# Substitutions in a nanobody against a Streptomyces carrier domain-containing protein

Target, a carrier domain-containing protein from Streptomyces (possibly a single domain of it): MQKNAGAEATTLPWLQTTVREVLQLAESEEVAARTLRELAATSLQTVGVQYRILRESAVQVEMSELIGDTTVAELAALIDGRRQSAA

Starting nanobody, numbered sequentially along the chain: QLQLVETGGGLVKPGGSLRLSCVVSGFTVLDYFMAWVRQAPGKELEWVSSIDQDYDASYYEDSVKGRFTISTDNAKNTLYLQMSSLKPEDTAVYYCARWDDDPHGGEVNHWGQGTQVTVSS

All structures and binding changes here are computed predictions, not measurements.

## Mutant 1

Q: What happens to affinity when D56G, Y59V and P103L are introduced into the starting binder?

A: Predicted affinity falls, so the start remains the baseline, the best design so far. In CDR2, binder Y59 rests against target Q50 and L54, while binder D56 and P103 only graze the target. Losing the aromatic ring may be the cause, but the substitutions come together and the mutant cannot be placed reliably on the target.

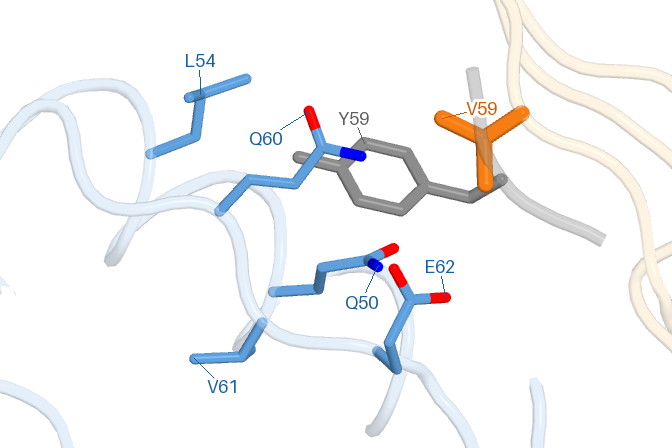
Y59V near target Q50, L54 and E62, with the old side chain gray, the new one orange and target residues blue. Dashes in these pictures mark polar contacts in a single prediction; the description keeps to bonds found in a majority of the models.

## Mutant 2

Q: Are W99F, P103E and G105H together expected to increase affinity?

A: No; little change is expected, and the baseline stays. In CDR3, binder W99 lies against target L44, V47 and Y51, whereas the smaller F99 meets V47 and G48. Binder positions 103 and 105 make little contact before or after. Opposing effects could be cancelling out.

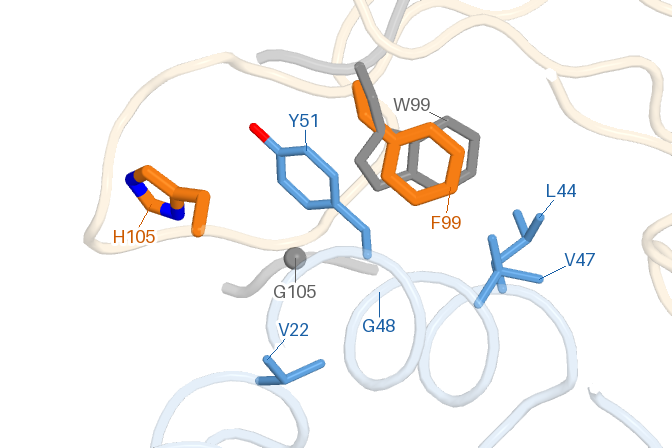
W99F and G105H, with target V22, L44, V47, G48 and Y51.

## Mutant 3

Q: Does G106P leave the binder binding better or worse than the baseline?

A: Far better, by prediction, and G106P is carried forward. Binder G106 in CDR3 brushes target V22, L44 and Q45, while the proline has no lasting contact. Elsewhere, binder F33 gains packing with target L54, binder P103 settles against target E21, and binder H104 hydrogen-bonds to target Q24. Proline restricts the backbone, so it may favor a loop shape that suits this particular sequence.

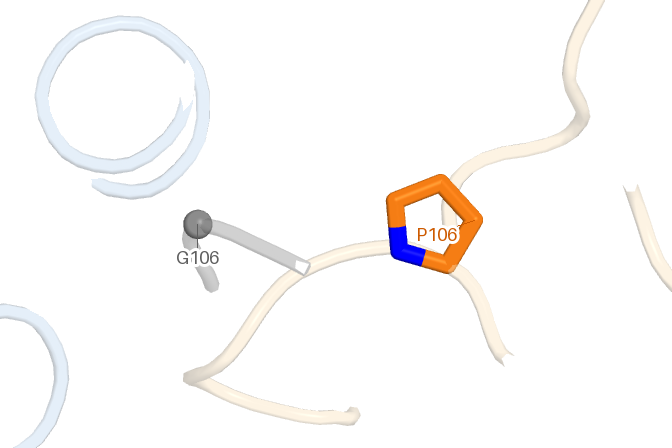
G106P, with the old binder laid onto the new pose and no target residue near enough to draw.

## Mutant 4

Q: Does E107L make this nanobody a weaker binder?

A: Yes, it is predicted to be weaker, and the substitution is dropped. Binder E107 in CDR3 has no stable partner, while leucine reaches target V22, L44 and Q45. However, binder F33 loses target L54, and binder H104 loses its hydrogen bond and packing with target Q24. In this setting, the new packing seems not to repay those losses.

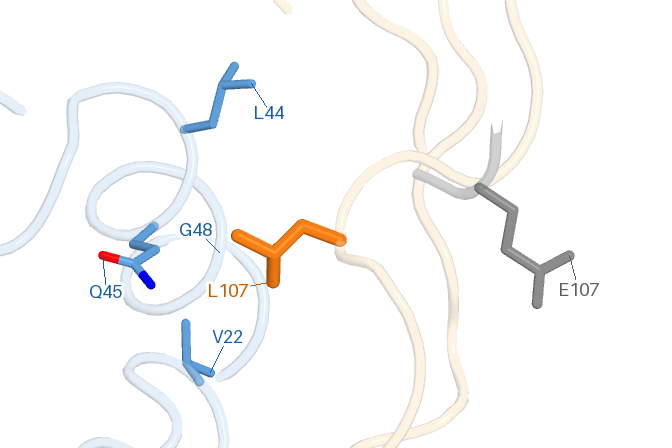
E107L near target V22, L44, Q45 and G48, with the old binder laid onto the new pose.

## Mutant 5

Q: Would S50R hurt how the binder sticks to the target?

A: Yes, it is predicted to hurt badly. Binder S50 in CDR2 lightly touches target Q50, and no dependable complex emerges with arginine. A long, charged side chain probably lacks room where serine fits.

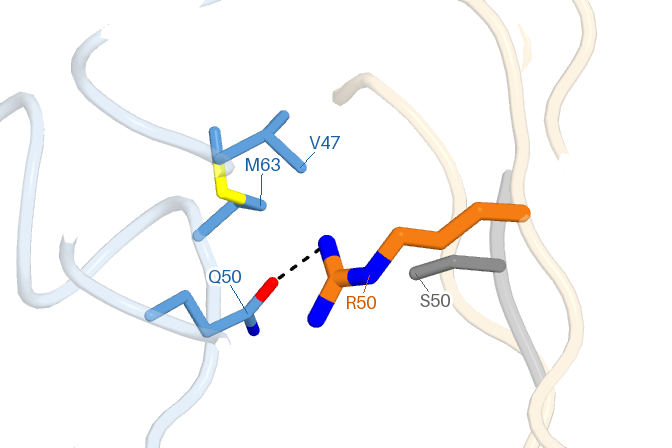
S50R, with target V47, Q50 and M63.

## Mutant 6

Q: What happens to affinity when W99H is introduced?

A: Predicted affinity falls sharply. Binder W99 covers L44, V47 and Y51 on a target helix, and the mutant's position on the target is uncertain. Histidine, though aromatic, is smaller and more polar, and likely a poor match for this hydrophobic patch.

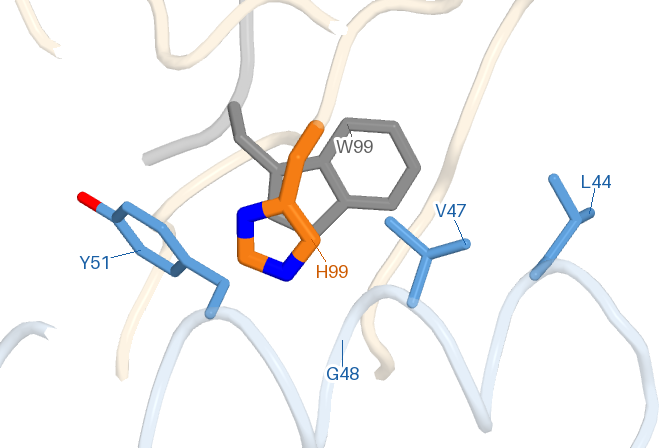
W99H, with target L44, V47, G48 and Y51.

## Mutant 7

Q: Is D54W expected to increase affinity?

A: No; a large decrease is expected. Binder D54 in CDR2 forms a salt bridge with target R55, whereas tryptophan finds no steady partner. Binder framework residue W111 also loses its packing with target L44. The result suggests that a negative charge facing target R55 matters more than bulk.

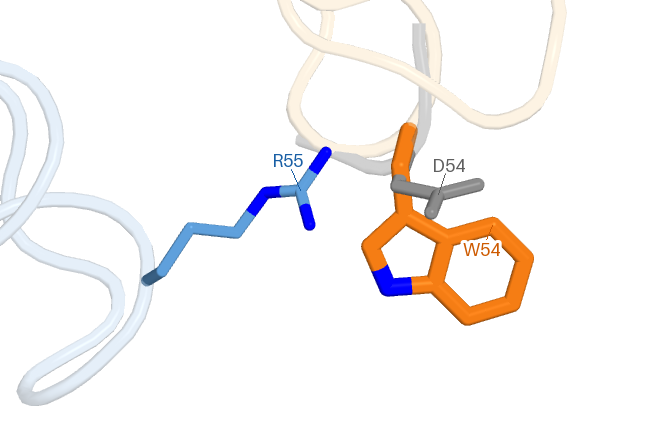
D54W, with target R55.

## Mutant 8

Q: Does P103I leave binding better or worse than the baseline?

A: Worse, as modelled. Binder P103 in CDR3 sits against target E21, while isoleucine only skims E21, V22 and R52. The proline ring may supply both a closer fit and a useful bend in the loop.

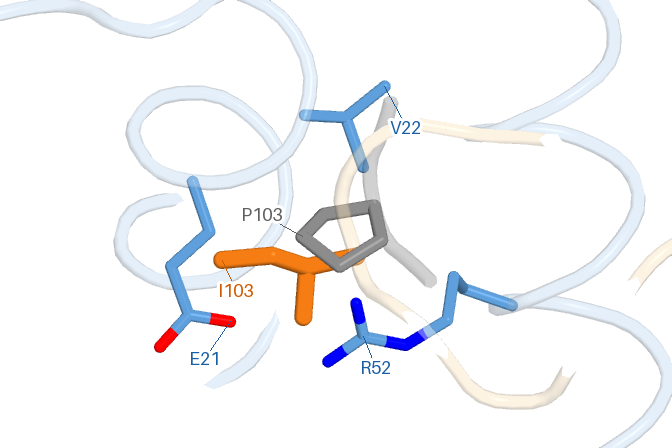
P103I, with target E21, V22 and R52.

## Mutant 9

Q: Do D54E, E107L and N109I together make this a weaker binder?

A: No, a stronger one is predicted, and all three join the baseline. Binder E54 preserves the salt bridge to target R55. Two previously unengaged CDR3 positions now pack, L107 against target V22 and G48, and I109 against target L44.

Backbone hydrogen bonds also form from binder D102 to target R52, and from binder G105 to target E21 and R52. In exchange, binder F33, D101 and P103 give up interactions with target L54, Y51 and E21, respectively. E107L alone is unfavorable in mutant 4, so its companions appear to matter, but no single substitution can take the credit.

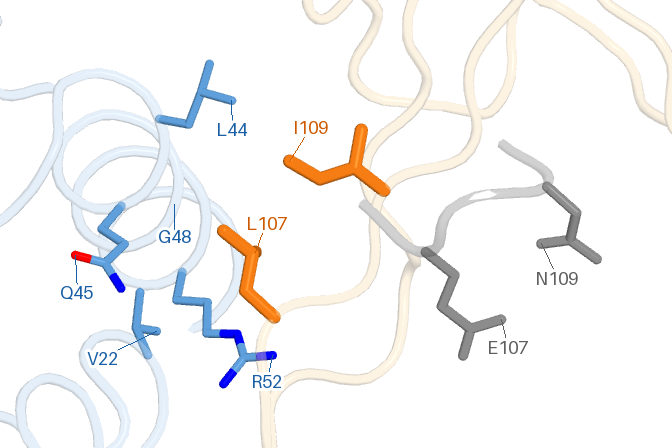
E107L and N109I near target V22, L44, G48 and R52, with the old binder laid onto the new pose.

## Mutant 10

Q: Would P106G hurt how the binder sticks?

A: No, it is predicted to help, and glycine returns to the baseline. Either residue makes a backbone hydrogen bond to target R52. With glycine, binder F33 and A57 gain packing against target L54, and binder D101 regains its hydrogen bond to target Y51. Backbone bonds from binder D100, D102 and G105 to target Y51, R52 and E21, respectively, disappear. Set beside mutant 3, this suggests that the better residue here depends on the surrounding sequence.

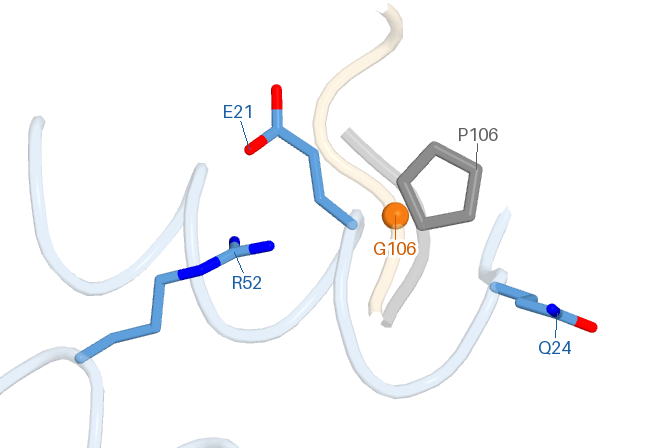
P106G, with target E21, Q24 and R52.

## Mutant 11

Q: What happens to affinity when W99F is introduced alone?

A: Predicted affinity rises, and F99 is kept. The ring still meets target V47 and Y51 but trades L44 for G48. Phenylalanine may fit more closely over the target glycine while other binder residues, including I109, cover target L44. Mutant 2 shows no such gain, but it has another baseline and two additional substitutions.

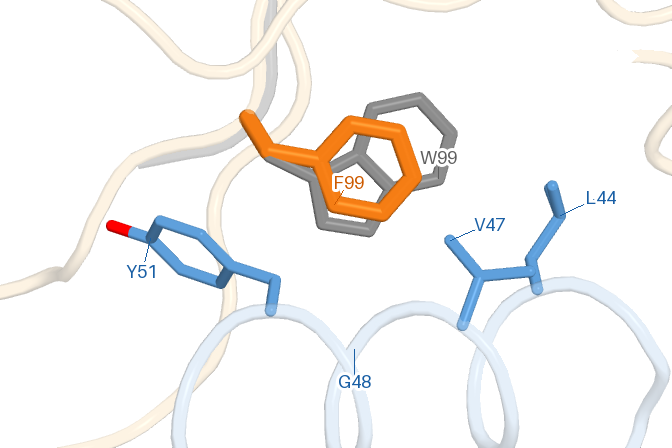
W99F, with target L44, V47, G48 and Y51.

## Mutant 12

Q: Are D31E, A57K and G105R together expected to increase affinity?

A: No; a steep decrease is expected. Binder position 31 in CDR1 loses its backbone hydrogen bond to target R55, and binder positions 105 and 106 lose theirs to target R52. Binder K57 still contacts target Q60, as alanine does, but the backbone bond from binder Y55 to Q60 goes. An arginine near target R52 may be repelled or reshape CDR3, though the three effects cannot be separated.

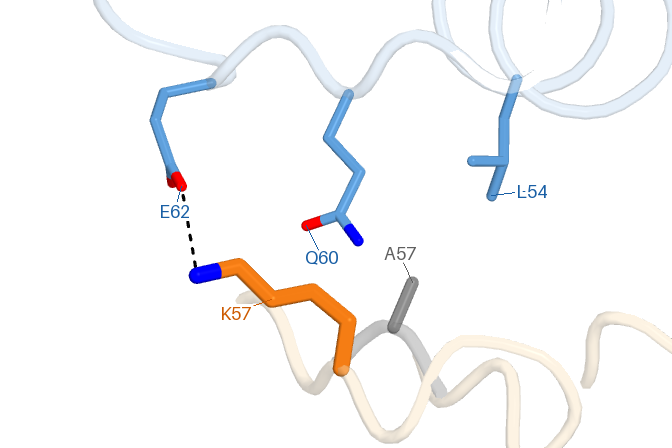
A57K, with target L54, Q60 and E62.

## Mutant 13

Q: Does Y55V leave binding better or worse than the baseline?

A: Predicted binding is worse. Binder Y55 in CDR2 spreads over target L54, R55 and A58, hydrogen-bonds to the R55 backbone, and uses its own backbone to bond with Q60. Valine retains only the L54 contact and is probably too short for the site. A new hydrogen bond from binder Y59 to target Q60 apparently does not compensate.

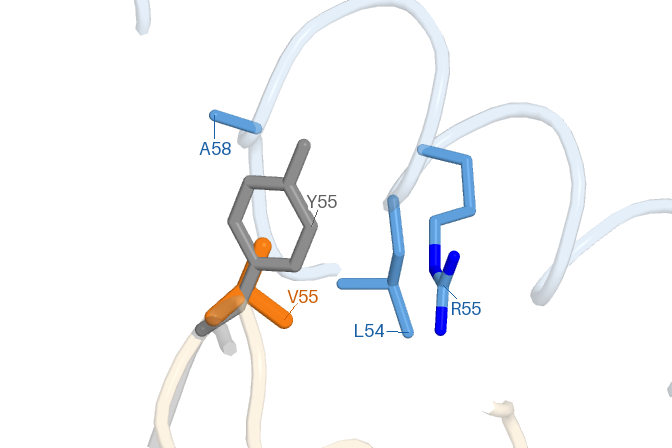
Y55V, with target L54, R55 and A58.

## Mutant 14

Q: Does Y32W make this a weaker binder?

A: No, computed binding is essentially unchanged, and Y32 stays. Either ring at this CDR1 position only grazes target R55, so the larger one seems to add nothing useful.

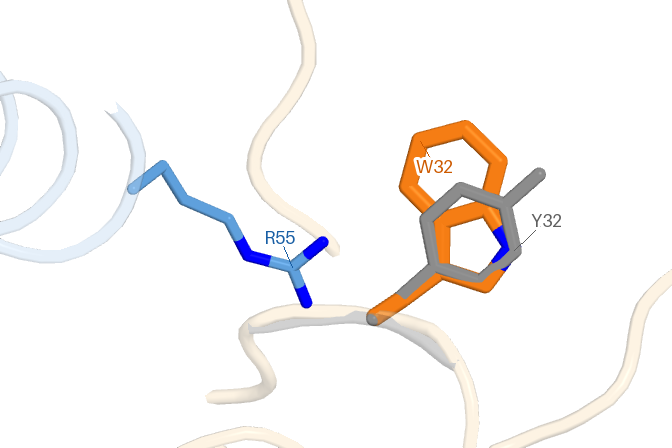
Y32W, with target R55.

## Mutant 15

Q: Would D101Y hurt how the binder sticks?

A: No real effect is predicted, and D101 stays. This CDR3 aspartate lies against target Y51 and R52, with a hydrogen bond to the first and a salt bridge to the second. Tyrosine keeps only the packing. Binder G106 also loses its bond to target R52, and binder L107 its contact with target Y51. The contacts do not explain why these losses cost so little.

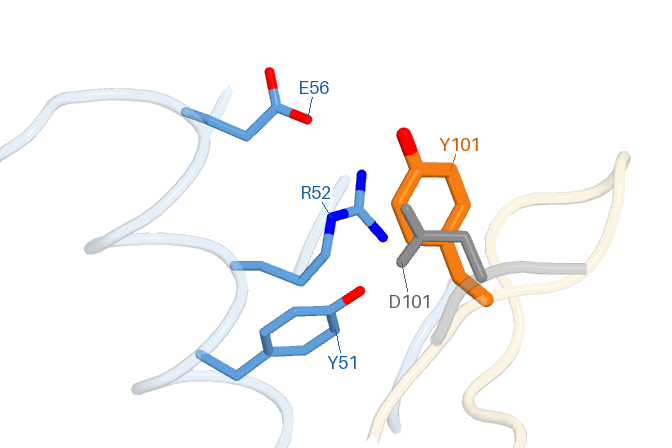
D101Y, with target Y51, R52 and E56.

## Mutant 16

Q: What happens to affinity when Y32R is introduced?

A: Predicted affinity falls. Binder Y32 has only slight contact with target R55, but arginine puts a second positive charge close to it. Repulsion is the likely cause, consistent with uncharged tryptophan being tolerated here.

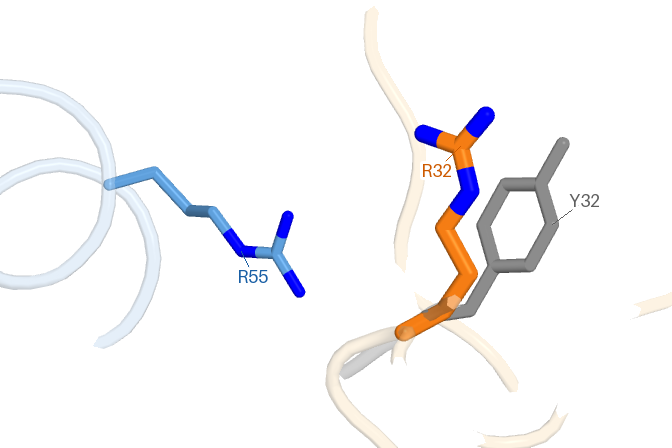
Y32R, with target R55.

## Mutant 17

Q: Are Y32N, Y59H and F99G together expected to increase affinity?

A: No; a large drop is expected. Binder N32 remains marginal, and binder H59 replaces packing against target Q50 and E62 with a hydrogen bond to E62. F99G removes the ring covering target V47, G48 and Y51. Binder D101 also loses its hold on target Y51 and its salt bridge to R52, although binder D100 and L107 gain contacts. The missing ring is a plausible cause given mutant 6, but it is not isolated here.

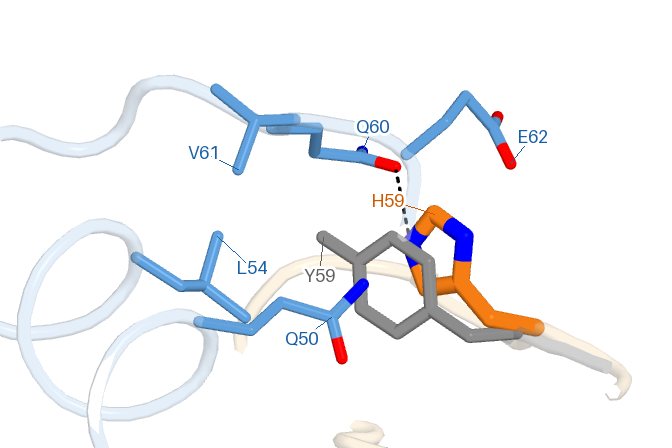
Y59H, with target Q50, L54, Q60 and E62.

## Mutant 18

Q: Does F33Y leave binding better or worse than the baseline?

A: Neither; modelled binding looks about equal, and F33 stays. Both rings at this CDR1 position cover target V47, Y51 and L54. Tyrosine adds a hydrogen bond to target Q50, which may merely repay the cost of taking its hydroxyl out of water.

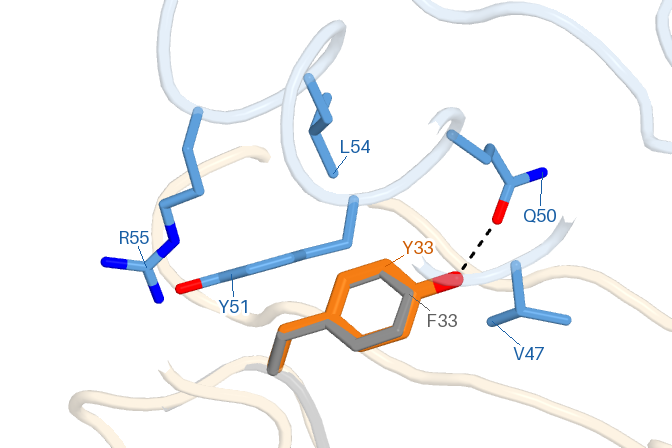
F33Y, with target V47, Q50, Y51 and L54.

## Mutant 19

Q: Does Y59F make this a weaker binder?

A: No, predicted binding is about the same, and Y59 stays. Binder F59 keeps the packing against target Q50 and E62 and adds Q60, so the tyrosine hydroxyl appears dispensable.

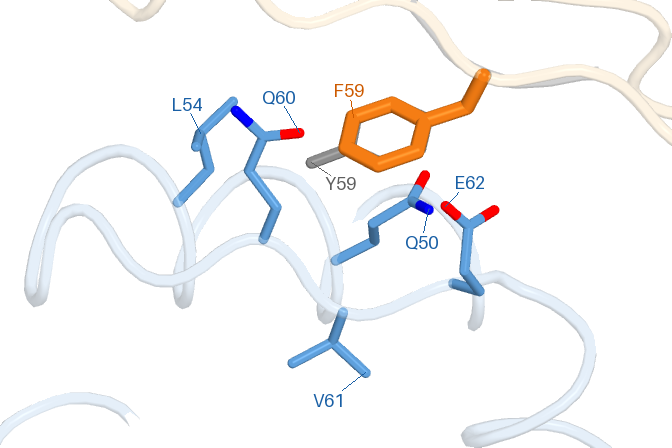
Y59F, with target Q50, Q60 and E62.

## The best design overall

Mutant 11 is the best design, predicted to bind far better than the start, with a confidently modelled interface. It carries D54E, W99F, E107L and N109I, with position 106 back at glycine.

Its sequence: QLQLVETGGGLVKPGGSLRLSCVVSGFTVLDYFMAWVRQAPGKELEWVSSIDQEYDASYYEDSVKGRFTISTDNAKNTLYLQMSSLKPEDTAVYYCARFDDDPHGGLVIHWGQGTQVTVSS

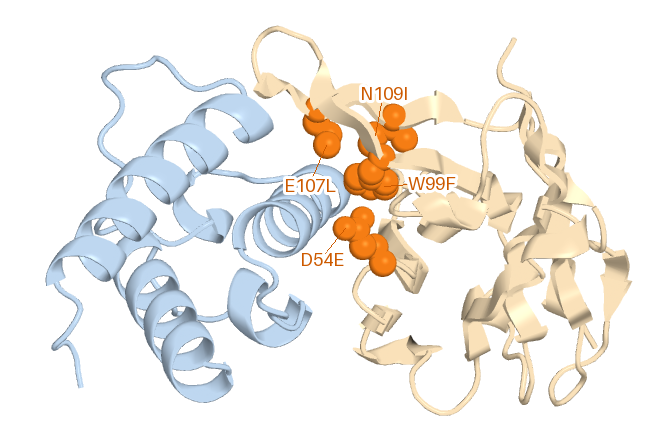
The whole final complex, with the target pale blue, the binder pale orange and the side chains that differ from the start as orange spheres.

## What this target wants from a binder

The predictions favor hydrophobic cover for the target's helical face at L44, V47, G48, Y51 and L54. Binder F33, F99, L107 and I109 provide it, alongside framework V37, L45, W47 and W111. Position 99 favors a hydrophobic aromatic ring, with phenylalanine ahead of tryptophan in the final setting, and position 33 accepts phenylalanine or tyrosine. L107 is favored only in the company of E54 and I109.

Around target R55, the favored design has acidic side chains at binder positions 52 and 54 and tyrosine at 55. Binder position 59 takes tyrosine or phenylalanine against target Q50 and E62. Target R52 is held by the backbones of binder G105 and G106 and by D101, which tyrosine can replace. The choice of glycine or proline at 106 appears to depend on the surrounding sequence.

In the binder, the predictions argue against arginine at 32 or 50, tryptophan at 54, valine at 55, histidine at 99 and isoleucine at 103. They also show that an added contact need not improve a design, so each is best weighed against what is lost elsewhere.